Scientist: The target is a helix-turn-helix transcriptional regulator from Bacillota, possibly just one domain of it: MGVNRVKVARICKNLTQDEVSKLLGVTISTYNRKELGLVDFKREEVLRLAKILDLTLQDVNEIFFNNKLTDMLNKNQTA

The starting design is an antibody Fv: VH: QVQLVQSGAEVKKPGSSVKVSCKASGGFFKEMVISWVRQAPGQGLEWMGSILPLFRRANYAQKFQGRVTITADESTSTAYMELSSLRSEDTAVYYCARLEDTAFDHWGQGTLVTVSS VL: DIQMTQSPSSVSASVGDRVTITCRASQGINNYLNWYQQKPGKAPKLLIYAVSNLQSGVPSRFSGSGSGTDFTLTISSLQPEDFATYYCQQGPGTPTFGQGTKVEIK

Folding the sequences together gives this model.
Amino acid sequence: MGVNRVKVARICKNLTQDEVSKLLGVTISTYNRKELGLVDFKREEVLRLAKILDLTLQDVNEIFFNNKLTDMLNKNQTA
Amino acid sequence: QVQLVQSGAEVKKPGSSVKVSCKASGGFFKEMVISWVRQAPGQGLEWMGSILPLFRRANYAQKFQGRVTITADESTSTAYMELSSLRSEDTAVYYCARLEDTAFDHWGQGTLVTVSS
Amino acid sequence: DIQMTQSPSSVSASVGDRVTITCRASQGINNYLNWYQQKPGKAPKLLIYAVSNLQSGVPSRFSGSGSGTDFTLTISSLQPEDFATYYCQQGPGTPTFGQGTKVEIK
Repeated sequence: MGVNRVKVARICKNLTQDEVSKLLGVTISTYNRKELGLVDFKREEVLRLAKILDLTLQDVNEIFFNNKLTDMLNKNQTA
Repeated sequence: QVQLVQSGAEVKKPGSSVKVSCKASGGFFKEMVISWVRQAPGQGLEWMGSILPLFRRANYAQKFQGRVTITADESTSTAYMELSSLRSEDTAVYYCARLEDTAFDHWGQGTLVTVSS
Repeated sequence: DIQMTQSPSSVSASVGDRVTITCRASQGINNYLNWYQQKPGKAPKLLIYAVSNLQSGVPSRFSGSGSGTDFTLTISSLQPEDFATYYCQQGPGTPTFGQGTKVEIK
């Protein structure tokens, strides 16, 4: 998972770690560890982050899945 | 060593638009948060908006919502700020800057935009 | 938006003087307070981020302190290259800047 990508997505929205940690329901210490890539975001936290950071499906794919979701869908659509 | 190099000074008439460029080097442009900050002559600094090229979407200061468009071109590592419906009070030096966490840690050299009849 | 008020608006000082500039936020901003130096005709330069952390390459005569709504930039022994305008800036929400403090030769 791209550590810089979550951080820069938050920065672009003018949000602090303190603000995002409150919205996710985790401590700021836990959030910082997640943003640094030391602990993964849970599936539900990714969904909440998408809402908090105003992310599209393409953004989520790029940030959290390294664009792998598109690769899987494209393969499934070629028949 | 991030560097930001801006386009040259412009003289514009009221009611027209201006588009200022900001070419980035020395970093990974796609993951830079590029901001635009302006400074009227003898005045302080005013944030206008930011873009993350990864998203291709901008976050705008409410004051400029509807008049400013910020874009990015990954192929040239260049961000753009376009301000429309120019007025004399838009005369200012326009800076691009990298937003790192809450601070602007690298700045372009500035672009003077003069709006006069 | 959070308003940032600097004082004094200007200070007249001599080389070697201790200079103190204050910055007040209209509401609490935690530790998201930054300081910039700007010389005439130049872009601002980041000096201090997150209240008290010196940016790389910034001399140790610069220091920052404060919390909540009240913050201070101190130049312990003013040098000729320090005559400039200084701005504080808060980060939470819409970034906003103080109106500036001009440090000039006495």

How does it sit?

Colleague: Every structure and binding effect here is a computer prediction, not a measurement. Numbering is sequential along each chain, with H: for heavy, L: for light and no prefix for the target.

The heavy chain covers a target helix. H:V33, H:L52, H:F55 and H:L99 meet a nonpolar patch around V8, A9, I11 and C12, with H:F55 also reaching L55, D59 and I63. At the edges, salt bridges join H:E31 to R5, H:E100 to K7, H:D101 to R10 and H:R57 to D59. The light chain meets loop residues N14 and T16.

Scientist: What does L:N30S do in the first step?

Colleague: It ranks about the same as the start and is not kept. The asparagine in CDR-L1 only grazes D18, and the shorter serine makes no lasting contact, so there is probably little to lose. H:W47 also loses its contact with N14.

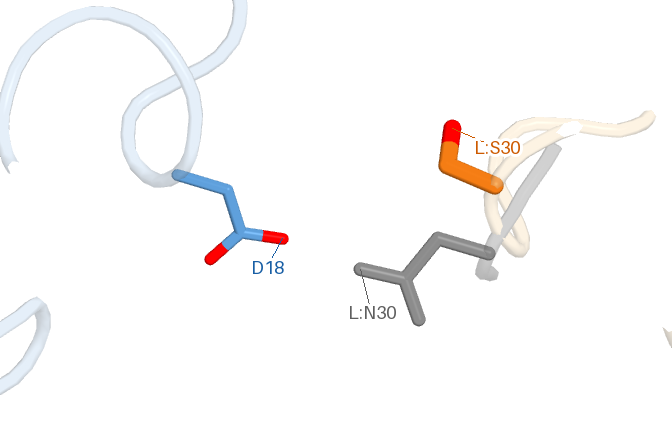
L:N30S near D18, with the old side chain in gray, the new one in orange and target residues in blue. Each close-up shows one of several predicted models, with close polar atoms joined by dashes; the text counts only contacts that most of the models share.

Scientist: And H:V33F+H:N59E?

Colleague: That pair comes out far behind in the prediction, with no reliable binding pose. In the start, H:V33 in CDR-H1 nestles against V8, I11 and C12, while H:N59 in CDR-H2 hydrogen-bonds to the C12 backbone. A ring may be too bulky, and glutamate cannot donate a hydrogen bond as asparagine can. Either edit could be responsible.

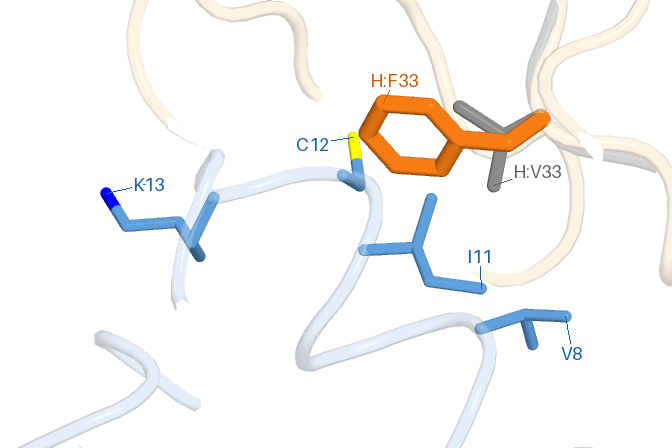
H:V33F laid onto the earlier pose, with V8, I11, C12 and K13.

Scientist: How about H:L99I+H:D101N, both in CDR-H3?

Colleague: This is expected to be a much weaker binder, and it cannot be placed with confidence. Isoleucine branches closer to the backbone, which may spoil the fit H:L99 has against I11. Asparagine lacks the charge that pairs H:D101 with R10. The effects cannot be separated.

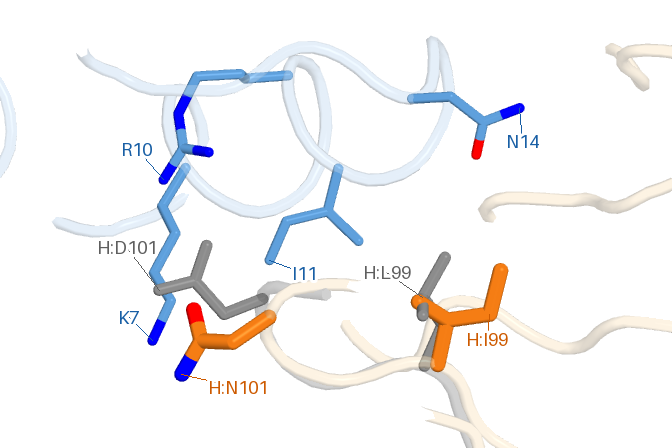
H:L99I+H:D101N with K7, R10, I11 and N14.

Scientist: What happens with H:L54K?

Colleague: It ranks far worse, again without a dependable pose. The leucine in CDR-H2 lies against R5, so lysine would put a positive charge beside another. Repulsion and lost packing are plausible causes.

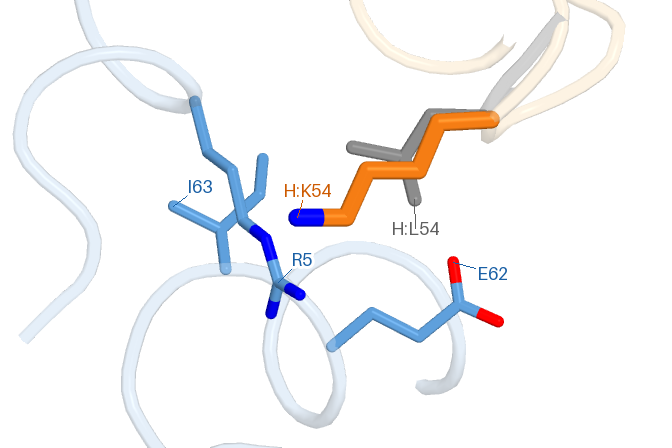
H:L54K laid onto the earlier pose, with R5, E62 and I63.

Scientist: And H:L99D?

Colleague: It comes out behind in the prediction. Aspartate still touches I11, as leucine does, while the H:W47 contact with N14 disappears. A charge pressed against a nonpolar side chain probably sheds water without gaining a partner, so keeping a contact is not enough.

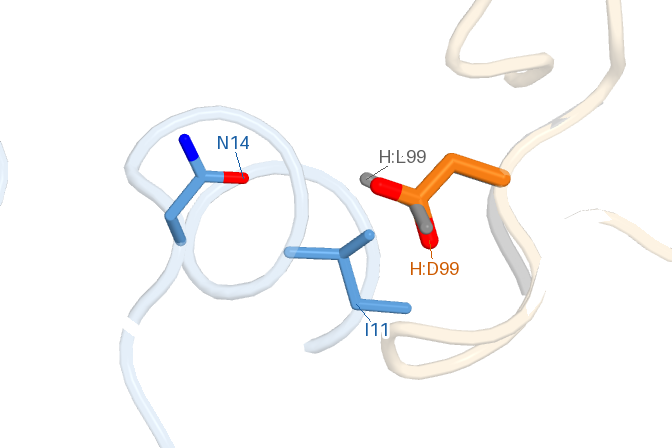
H:L99D with I11 and N14.

Scientist: Where does H:S50Y+H:D101N land?

Colleague: Far behind the start in the prediction, with no trustworthy pose. H:S50 in CDR-H2 just brushes C12, and tyrosine may not fit there. The charge facing R10 is also gone, so the tyrosine cannot be singled out.

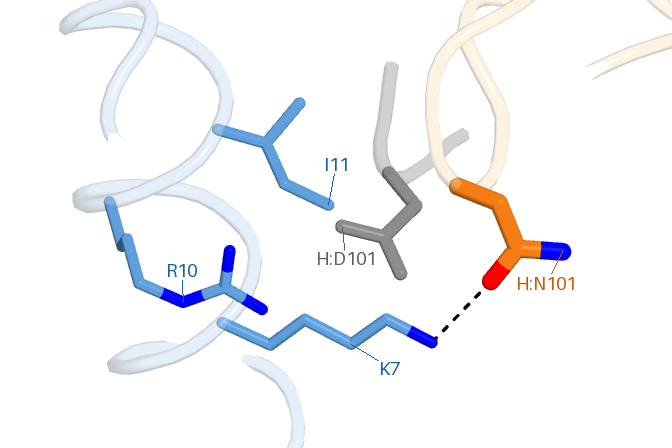
H:D101N with K7, R10 and I11.

Scientist: What about H:E31P+H:D101N?

Colleague: That too is expected to be a far weaker binder, and its placement is uncertain. H:E31 in CDR-H1 lies along R5 and pairs with its charge. Proline removes that pairing and may bend the loop, while asparagine again gives up the bridge to R10.

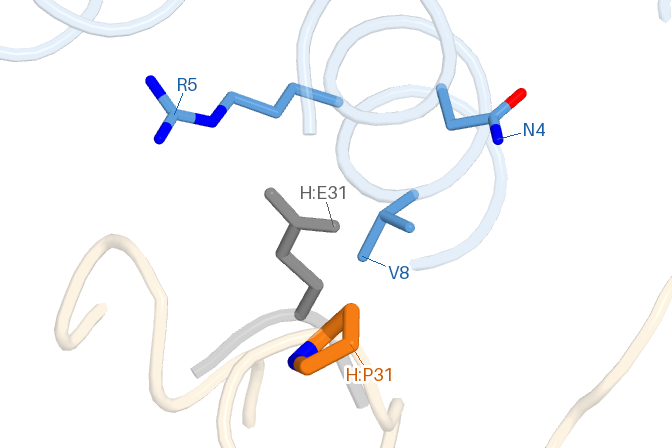
H:E31P with N4, R5 and V8.

Scientist: And H:R57H+H:D101L?

Colleague: It ranks much worse, and no convincing pose emerges. H:R57 in CDR-H2 reaches D59 and the D54 backbone, which the shorter, mostly neutral histidine may not manage. Leucine cannot form a salt bridge with R10. Every variant so far that neutralizes H:D101 fares badly, which suggests the charge matters, though each carries another edit.

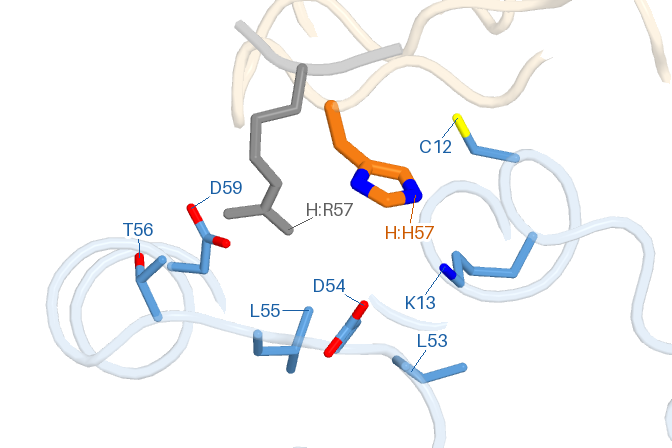
H:R57H laid onto the earlier pose, with C12, K13, L53, D54, L55, T56 and D59.

Scientist: What does H:E31F do?

Colleague: It ranks better and becomes the best design so far. The salt bridge to R5 goes, but the ring rests on R5 and extends to M1, V3 and V8. An aromatic face suits arginine and nonpolar neighbors, which may outweigh an exposed charge pair.

Elsewhere, H:F28 picks up V3, H:L99 picks up N14 and H:D101 bridges to K7. Meanwhile H:V33 loses V8, H:W47 loses N14 and H:L54 loses R5.

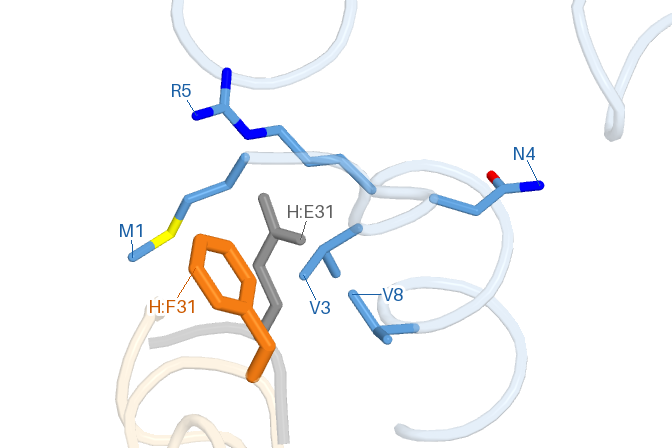
H:E31F with M1, V3, N4, R5 and V8.

Scientist: Building on that, what about H:K30R?

Colleague: It comes out behind the best design so far in the prediction. The lysine in CDR-H1 has no stable partner on the target, whereas arginine forms a salt bridge with E62. That gain does not explain the decline.

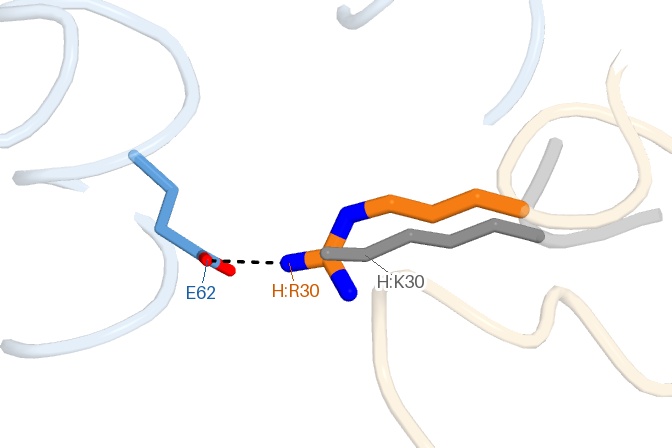
H:K30R with E62.

Scientist: And H:V33A?

Colleague: It is expected to be a much weaker binder, with no reliable pose. Valine here sits against I11 and C12, and trimming it probably leaves a hollow in the interface. Alongside the earlier phenylalanine pair, this hints at a pocket sized for valine.

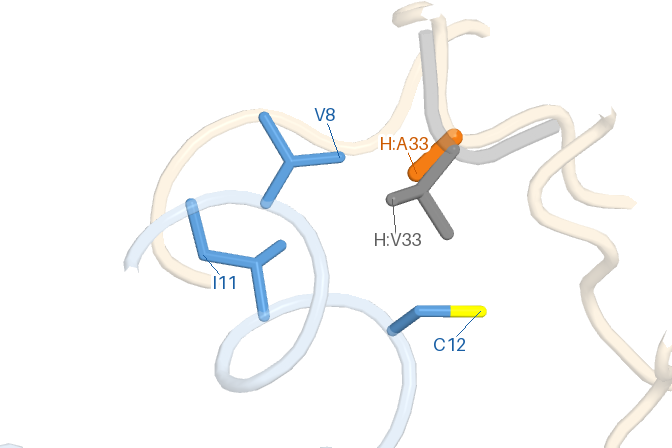
H:V33A with V8, I11 and C12.

Scientist: How does H:R57M+H:A103W fare?

Colleague: The pair comes out ahead in the prediction and is the new best design so far. Methionine gives up arginine's bonds to D54 and D59 and settles against A9, C12 and K13, plausibly extending the nonpolar core. H:V33 regains V8, H:W47 regains N14 and H:L52 adds A9, while H:F28 loses V3, H:F31 loses V8 and H:L99 loses N14.

Neither alanine nor tryptophan at H:103, in CDR-H3, keeps contact with the target. Tryptophan could still shape the loop, so the credit stays with the pair.

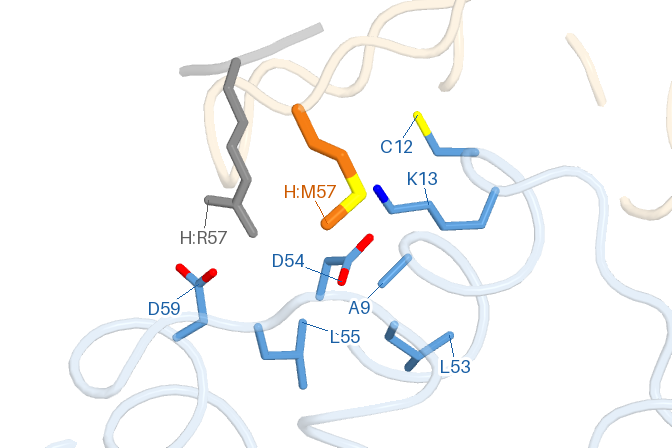
H:R57M with A9, C12, K13, L53, D54, L55 and D59.

Scientist: What of H:F28N+L:P92S?

Colleague: It ranks better, and both edits carry forward. H:28 in CDR-H1 makes no steady contact before or after. In CDR-L3, proline rests on T16, whereas serine only skims N14, T16 and E19. Hydrogen bonds from L:Y32 to the D18 backbone and between the L:G93 and N14 backbones are lost. The contacts leave this gain unexplained.

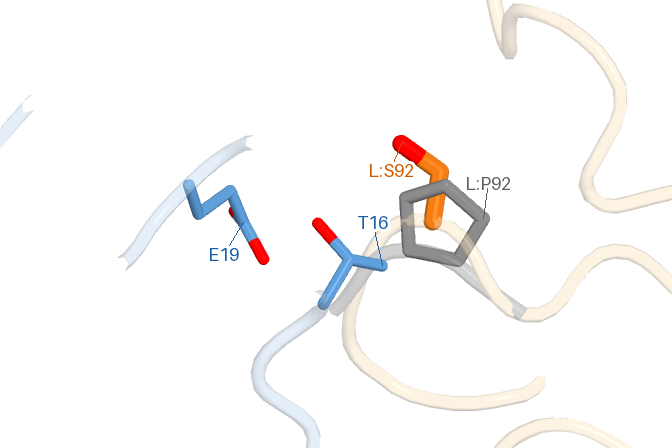
L:P92S with T16 and E19.

Scientist: And H:D101E+L:N30G?

Colleague: It comes out level with the best design so far in the prediction and is not kept. The longer glutamate holds R10 and also reaches K7, but approaches the like-charged E35, so the effects may cancel. Glycine drops the faint touch of L:N30 on D18, and L:Y32 leaves D18 too.

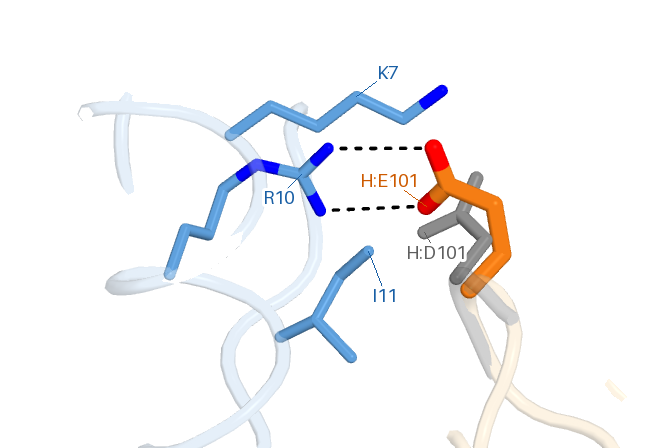
H:D101E with K7, R10 and I11.

Scientist: What about H:D101E alone?

Colleague: It ranks about the same, so aspartate stays. Glutamate again pairs with K7 and R10 near E35, while H:E100 loses its own bridge to K7. Either acid seems to serve.

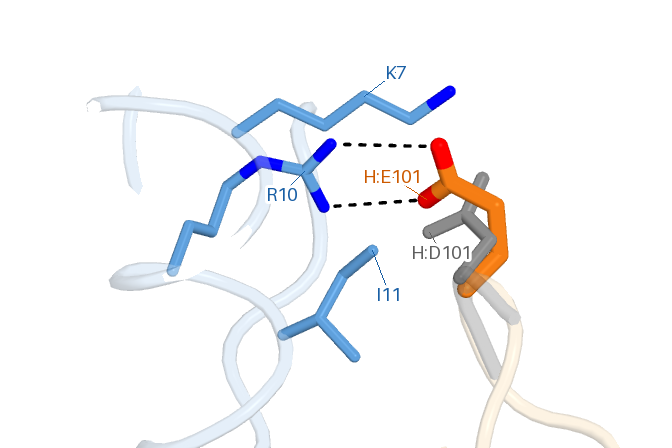
H:D101E as a single edit, with K7, R10 and I11.

Scientist: Which design is best overall?

Colleague: The one carrying H:F28N+H:E31F+H:R57M+H:A103W+L:P92S. It is expected to be a far stronger binder than the start, although its predicted interface is only moderately certain. Its sequence is: VH: QVQLVQSGAEVKKPGSSVKVSCKASGGNFKFMVISWVRQAPGQGLEWMGSILPLFRMANYAQKFQGRVTITADESTSTAYMELSSLRSEDTAVYYCARLEDTWFDHWGQGTLVTVSS VL: DIQMTQSPSSVSASVGDRVTITCRASQGINNYLNWYQQKPGKAPKLLIYAVSNLQSGVPSRFSGSGSGTDFTLTISSLQPEDFATYYCQQGSGTPTFGQGTKVEIK

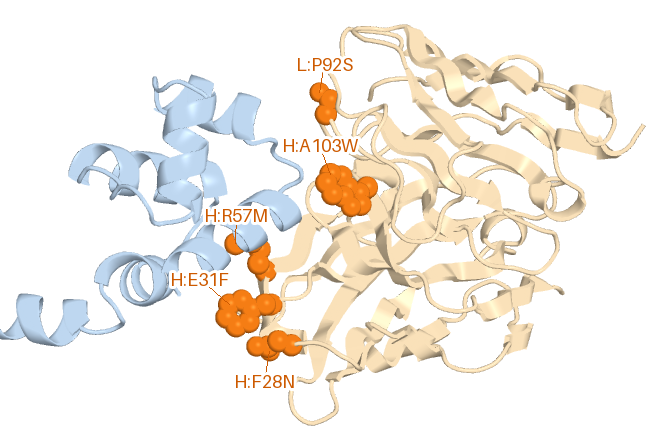
The final complex, with the target in pale blue, the binder in pale orange and side chains that differ from the start as orange spheres.

Scientist: So what does this target want from a binder?

Colleague: The predictions favor close nonpolar packing on V8, A9, I11 and C12, using valine at H:33 and leucine at H:99, flanked by H:L52 and H:F55. Methionine at H:57 fits this picture, though it is only seen together with H:W103. At R5, they favor an aromatic ring at H:31 and leucine at H:54. K7 and R10 appear to want acids at H:100 and H:101. The H:N59 hydrogen bond to C12 persists, as do the contacts of H:W47 and L:P95 with N14 and of L:Y32 with T16.

They disfavor shrinking H:V33, an acid against I11 and lysine beside R5. Less certainly, they argue against bulk at H:33 or H:50 and against neutralizing H:D101. An extra salt bridge at the rim does not by itself make a better predicted design.